# Substitutions in a nanobody directed at a Bacillales dextranase

Target, dextranase from Bacillales: MFSKQISVKFEAWVRMKNTTPTTARAEIQNYGGSAIYANISNNGVWKYISVSDIMVTNGQIDVGFYVDSPGGTTLHIDDARVTKQ

Starting nanobody, numbered sequentially along the chain: QVQLQESGGGLVQAGGSLRLSCAVSGSDGEIILMDWYRQAPGKQRELVASLRSYGRTDYADSVKGRFTITRDNAKNTVYLQMNSLKPEDTAVYYCHAGIDIGRRISELEDYWGQGTQVTVSS

This is the structural model for those sequences.
């Protein structure tokens, strides 16, 4: 039997501390479509991030975070979850 | 236009209490983070207390047990109850709000108040 496609939402609270400039993003992959990147832009405050309407076609989803900075950057991640819409 | 209005600052003797308020108006989105920062002269701005949606709270170690952050969702107002105040708590206190405007790929929009002075005399 074939599985139906499902729509999911990724969300998390993040806090990036210390250095600027820096590049930080959530990366959503291996769900059956092209990679989705959600930038994390501000330092020093908690940020809610979300990606809605992720169409999962293969029964899996990978979520990761990427940080590129001159050094000294800490990314705190809290309450990361993927939920069905 | 989003506006944050702080109130409740002032001069208080050490050991006293103050209650700060921050009202948010003009939001086109859902306010999902409300927090307080402070900055004393010659120091970097520091997080004091944070209140996320669903009631999750975080406090700086220096204020834990003395300060309490609460929110009235109907009024879009956050409060900081400050007890057992010390001269080291003297600072300008800033309200910050994070607003979710509902984009498919989104990060909070940041808004800041103008600040309210708290002075704790010894």
């Amino acid at each position: 039997m074939f599985s139906k496609q499902i729509s999911v939402k990724f969300e998390a609270w993040v806090r990036m501390k210390n250095t600027t400039p820096t590049t930080a993003r959530a990366e959503i992959q291996n769900y059956g479509g092209s990679a989705i990147y959600a930038n994390i832009s501000n330092n020093g405050v908690w940020k809610y991030i979300s990606v809605s309407d992720i169409m999962v076609t293969n029964g899996q989803i990978d979520v990761g975070f990427y940080v590129d900075s001159p050094g000294g950057t800490t990314l705190h991640i809290d309450d990361a979850r993927v939920t069905k819409q | 236009q989003v506006q944050l209005q702080e109130s409740g600052g002032g001069l208080v003797q050490a050991g006293g209490s103050l209650r700060l308020s921050c009202a948010v108006s003009g939001s086109d989105g859902e306010i999902i983070l409300m927090d307080w920062y402070r900055q004393a002269p010659g120091k970097q701005r520091e997080l004091v207390a944070s209140l996320r949606s669903y009631g999750r709270t975080d406090y700086a170690d220096s204020v834990k047990g003395r300060f309490t952050i609460t929110r009235d969702n109907a009024k879009n107002t956050v409060y900081l109850q400050m007890n057992s105040l010390k001269p080291e708590d003297t600072a300008v206190y800033y309200c910050h709000a994070g607003i979710d405007i509902g984009r498919r790929i989104s990060e909070l929009e940041d808004y800041w108040g103008q600040g309210t002075q708290v002075t704790v005399s010894s």

All structures and changes in binding described here are computational predictions, and none has been confirmed by measurement.

1. I105L+L108E alters two CDR3 residues of the binder: Ile105, which rests on target Ala38 and Val51, and Leu108, which lies against target Trp13, Lys47 and Tyr48. The predicted effect on binding is negative, and the starting nanobody remains the parent sequence. The candidate cannot be placed reliably on the target. A charge beside aromatic rings may be costly, but either substitution could be responsible.

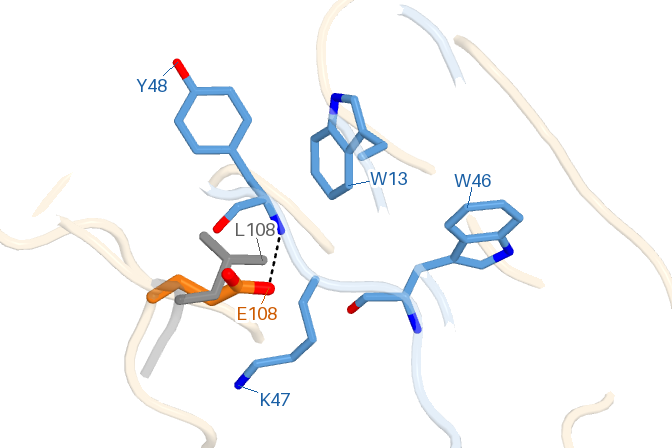
L108E beside target Trp13, Lys47 and Tyr48, with the old side chain in gray, the new one in orange and target residues in blue. Throughout, dashed lines are the polar contacts of just the one model drawn; some don't hold up in repeat predictions, and the text doesn't count them.

2. L33Y replaces a CDR1 leucine that touches target Trp13 and Trp46. If this substitution were made, binding would be expected to suffer, so the parent sequence stands. No dependable binding geometry emerges, possibly because tyrosine is too large for the space beside the tryptophans.

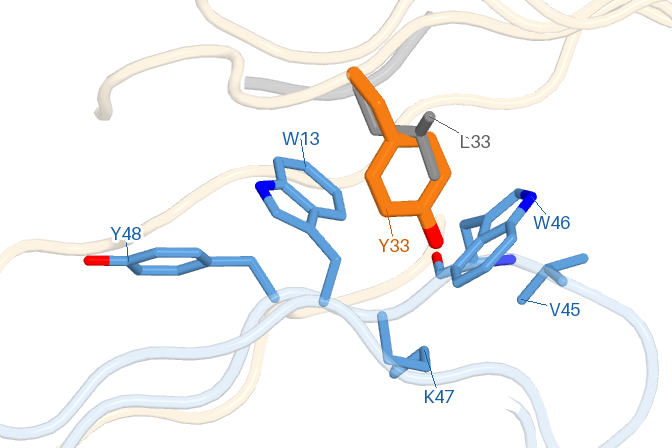
L33Y, overlaid on the parent pose, near target Trp13 and Trp46.

3. I32V+L33V shortens two CDR1 side chains, with Ile32 contacting target Trp13 and Tyr48, and Leu33 contacting target Trp13 and Trp46. Predicted binding is stronger than that of the parent sequence, which this candidate replaces. Both valines touch only target Trp13. Smaller residues may let the loop settle more comfortably, although the contacts alone do not explain the gain.

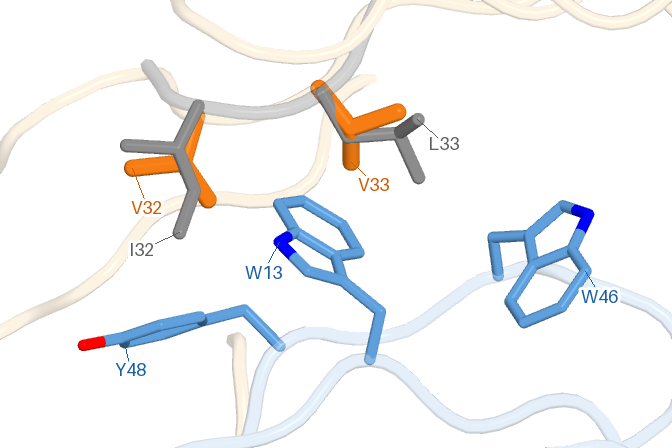
I32V+L33V with target Trp13, Trp46 and Tyr48.

4. R52L removes a CDR2 arginine that leans on target Trp13 and forms salt bridges with target Asp78 and Asp79. The substitution is predicted to weaken binding greatly and is not kept. The modelled complex is uncertain. Leucine cannot pair with the aspartates, a loss that seems to matter in this sequence background.

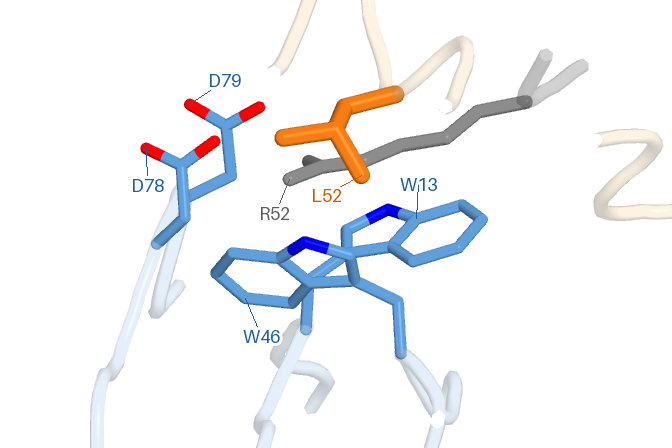
R52L with target Trp13, Asp78 and Asp79.

5. R52W+L108N replaces the same salt-bridging arginine along with CDR3 Leu108, which sits against target Trp13, Lys47 and Tyr48. Once both are introduced, the nanobody is predicted to bind more tightly, and it becomes the parent sequence. Trp52 contacts target Trp13, Trp46 and Asp78, while Asn108 hydrogen-bonds to the target Tyr48 backbone through both its side chain and its main chain. Binder Val32 and Tyr37 gain hydrogen bonds to target Trp13 and Trp46, respectively. These bonds may underlie the gain, but this comparison cannot separate the substitutions.

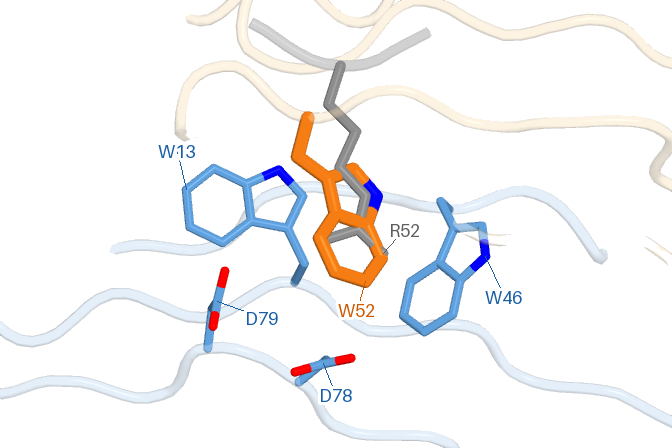
R52W with target Trp13, Trp46 and Asp78.

6. N108M exchanges the asparagine that touches target Lys47 and bonds to the target Tyr48 backbone. The computed effect on binding is negative, so Asn108 stays. Methionine reaches target Trp13 but lacks the side-chain hydrogen bond, and the new bonds from binder Val32 and Tyr37 disappear. A short polar residue appears to suit this exposed strand edge better than a hydrophobic one.

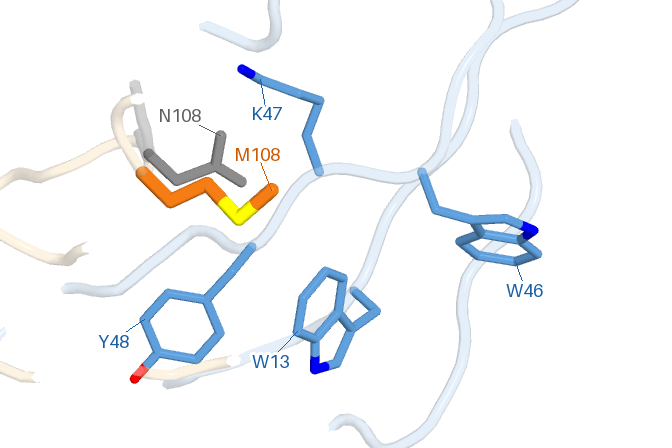
N108M with target Trp13, Lys47 and Tyr48.

7. S50L+H96P changes CDR2 Ser50, which only grazes target Trp46, and CDR3 His96, which rests on target Val45. With this pair, binding is predicted to be severely compromised, and neither is retained. No reliable arrangement is found. Proline may distort the strand leading into CDR3, or leucine may crowd the target tryptophan.

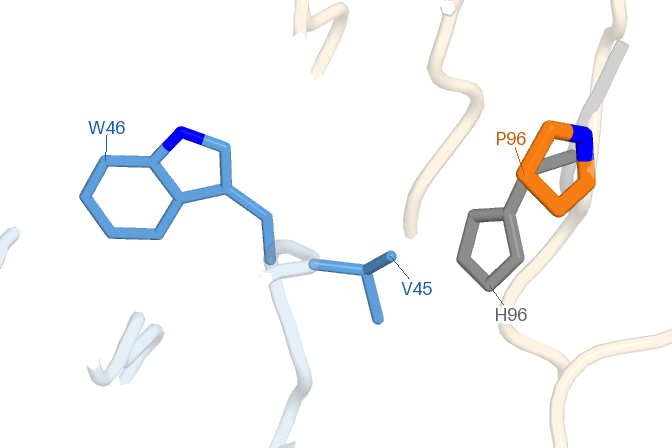
H96P, overlaid on the parent pose, near target Val45 and Trp46.

8. W52R restores arginine in place of the CDR2 tryptophan lying against target Trp13, Trp46 and Asp78. Modelled binding is stronger than that of the parent sequence, and the candidate is carried forward. Arg52 touches both target tryptophans and regains the Asp78 salt bridge, which probably explains its advantage. Because this sequence differs from candidate 3 only by L108N, the earlier gain can now be assigned to the asparagine.

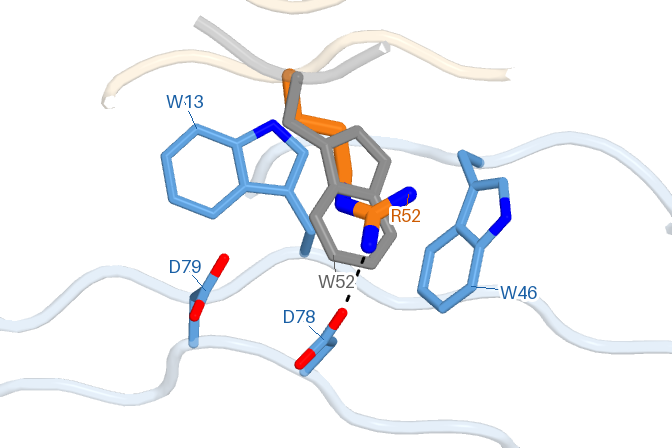
W52R with target Trp13, Trp46 and Asp78.

9. D35N+D100N neutralizes CDR1 Asp35, in marginal contact with target Trp46, and CDR3 Asp100, which lies on target Tyr48. The pair is predicted to weaken binding greatly and is dropped. Asn35 brushes target Val45 and Trp46, Asn100 still meets target Tyr48, and binder Tyr37 loses its bond to the target Trp46 backbone. These modest changes do not explain so large a loss.

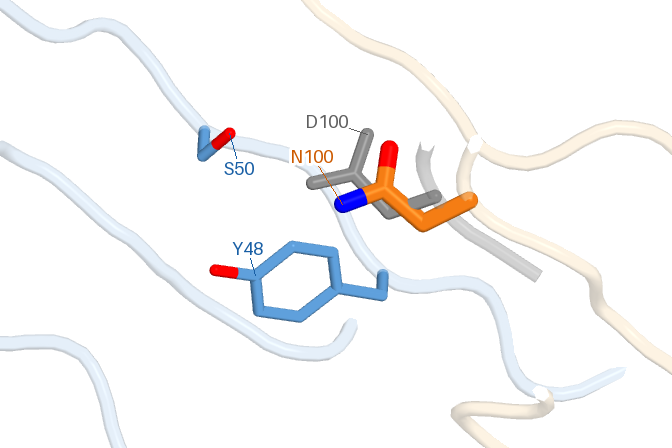
D100N with target Tyr48 and Ser50.

10. S50R+I105L alters binder Ser50, at the fringe of target Trp46, and binder Ile105, seated on target Ile36, Ala38 and Val51. With both in place, the nanobody becomes a much weaker binder in the prediction, and the parent sequence is unchanged. Its placement on the target is unresolved. Arginine may be too bulky, and I105L also appeared in the unfavorable candidate 1, but neither is tested alone.

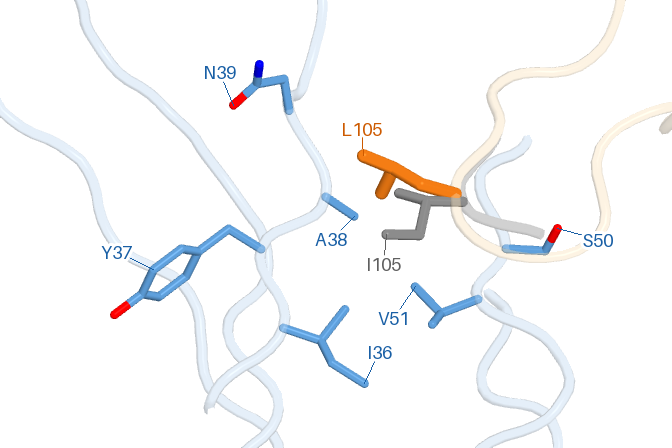
I105L with target Ile36, Ala38 and Val51.

11. D35K+I105Y reverses the charge of binder Asp35, near target Trp46, and enlarges binder Ile105 on target Ile36, Ala38 and Val51. The predicted effect is strongly negative, so both are discarded. Lys35 makes no lasting contact, Tyr105 loses target Ala38, and binder Tyr37 loses its contacts with target Val45 and Trp46. The cause could be the charge reversal or a poor fit of the ring on the small aliphatic patch.

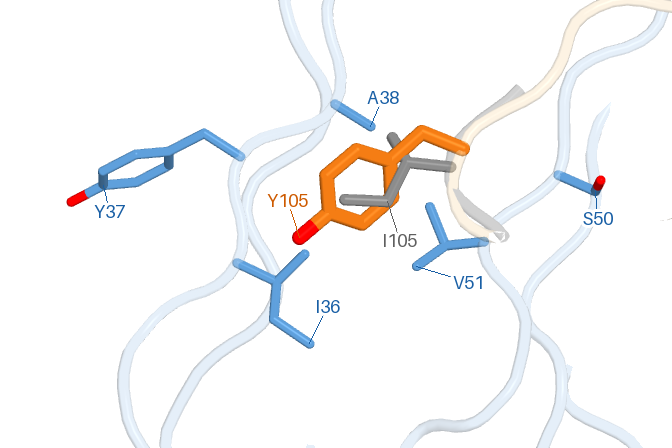
I105Y with target Ile36, Ala38 and Val51.

12. R104E+I105V changes CDR3 Arg104, which hydrogen-bonds to the backbone of target Ser52 and Asp53, and trims binder Ile105 on its aliphatic patch. If these substitutions were made, binding would be expected to decline, and they are not adopted. Glu104 keeps main-chain bonding to target Ser52 but brings a negative charge near target Asp53, while Val105 no longer reaches target Ile36. Repulsion and reduced packing may both contribute.

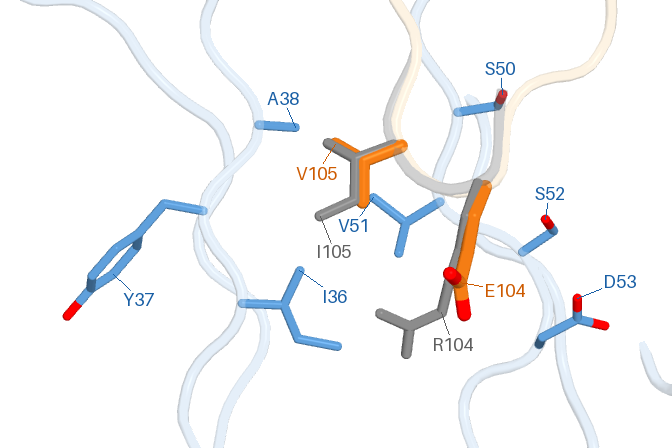
R104E+I105V with target Ile36, Ala38, Val51, Ser52 and Asp53.

13. S50D+N108H replaces binder Ser50, which skims target Trp46, and binder Asn108, which is bonded to target Lys47 and Tyr48. Computed binding is far weaker than that of the parent sequence, which is retained. Both new residues reproduce the old contacts, so these do not explain the result. Binder Ser53 and Tyr54 lose touch with target Trp13, however, and binder Val32 trades its hydrogen bond there for packing, suggesting a wider shift in fit.

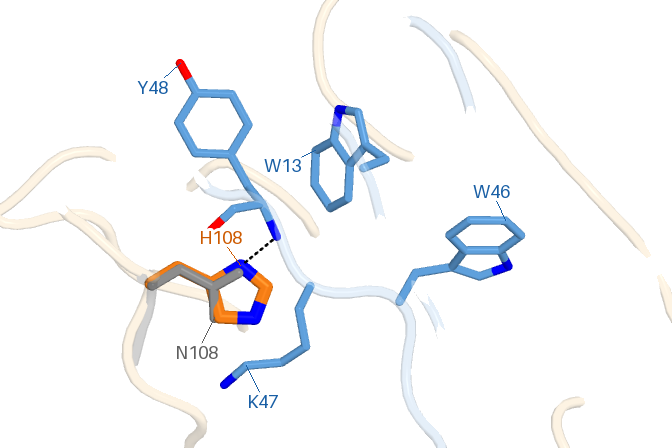
N108H with target Trp13, Lys47 and Tyr48.

14. R104L changes only the CDR3 arginine that bonds to the backbone of target Ser52 and Asp53. It weakens predicted binding, and Arg104 is kept. Leucine preserves the main-chain bond to target Ser52 and touches target Asp53, but its side chain cannot donate hydrogen bonds. Since no negative charge is added here, the arginine's own interactions appear to matter.

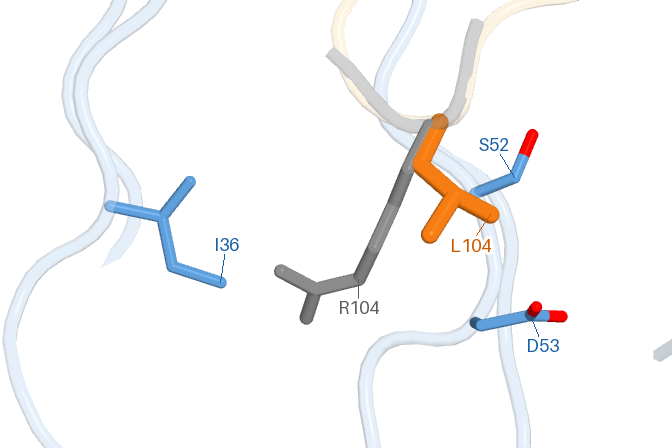
R104L with target Ile36, Ser52 and Asp53.

15. R52L+Y54E alters two CDR2 residues. Arg52 touches target Trp13 and Trp46 and pairs with target Asp78, while Tyr54 hydrogen-bonds to target Glu11 and lies against target Trp13 and Arg81. Once the pair is introduced, the nanobody is predicted to bind more tightly, and it becomes the parent sequence. Leu52 contacts target Trp46 and Asp78, Glu54 forms a salt bridge with target Arg81, and binder Val33 and Ser50 close in on target Trp46. The new salt bridge and packing may compensate for losing the arginine, in contrast to candidate 4. That candidate also lacked Asn108, however, and Y54E is not tested alone.

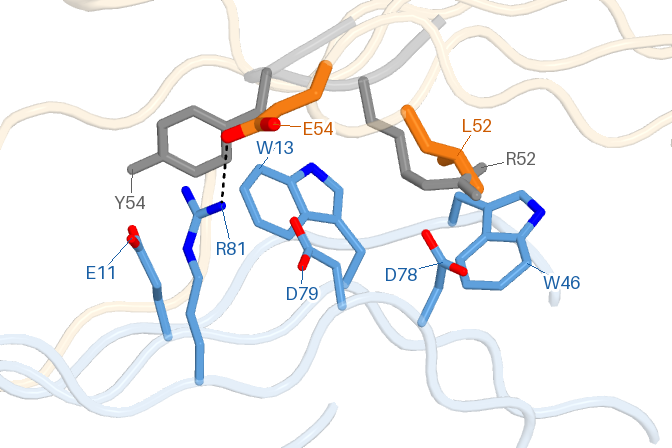
R52L+Y54E with target Glu11, Trp13, Trp46, Asp78 and Arg81.

16. L52P replaces the CDR2 leucine resting on target Trp46 and Asp78. The predicted effect on binding is negative, and leucine is retained. Pro52 touches target Trp13 instead, while binder Ser53 loses its contact with that residue and its hydrogen bond to target Asp79. The constrained backbone of proline probably reshapes the loop.

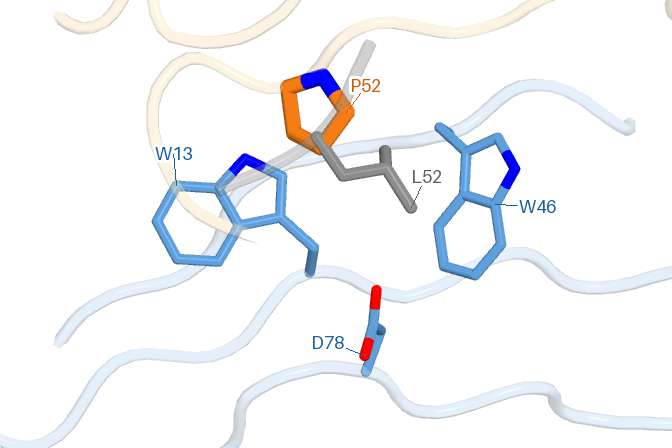
L52P with target Trp13, Trp46 and Asp78.

The best design overall is candidate 15, which carries I32V+L33V+R52L+Y54E+L108N. It is predicted to bind far better than the starting nanobody, and its interface is modelled with confidence.

Final sequence: QVQLQESGGGLVQAGGSLRLSCAVSGSDGEIVVMDWYRQAPGKQRELVASLLSEGRTDYADSVKGRFTITRDNAKNTVYLQMNSLKPEDTAVYYCHAGIDIGRRISENEDYWGQGTQVTVSS

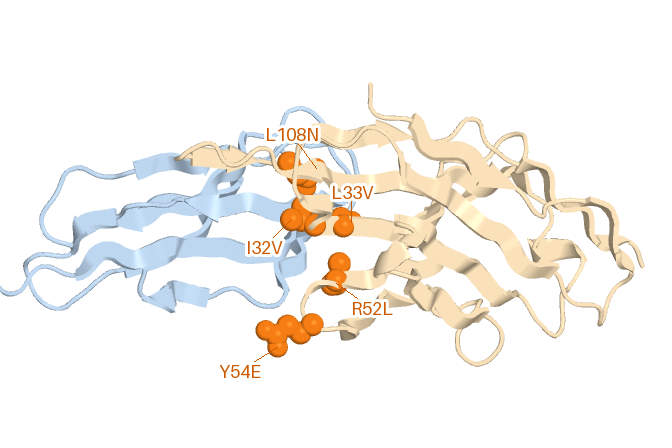
The final complex, with the target in pale blue, the binder in pale orange and side chains that differ from the start as orange spheres.

The predictions favor a binder whose CDR3 runs along target residues 47 to 53 and hydrogen-bonds to their backbone. Asparagine suits binder position 108 and arginine position 104, both offering side-chain donors. Isoleucine at 105 covers target Ile36, Ala38 and Val51, although its alternatives appear only in paired substitutions. Binder Glu107 and Asp110, never varied, form salt bridges with target Lys47.

Around target Trp13 and Trp46, the predictions favor compact hydrophobic residues at binder positions 32 and 33. CDR2 does best with charges that complement the target: either Arg52 facing target Asp78 or, better, Leu52 together with Glu54 facing target Arg81, while binder Arg56 pairs with target Asp78.

Single changes disfavored in the binder are tyrosine at 33, proline at 52, leucine at 104 and methionine at 108, as well as leucine at 52 while Tyr54 and Leu108 remain. Every candidate that alters binder Asp35, Ser50, His96 or Asp100 is predicted to bind far worse, so these residues are best preserved, though their individual contributions are unresolved.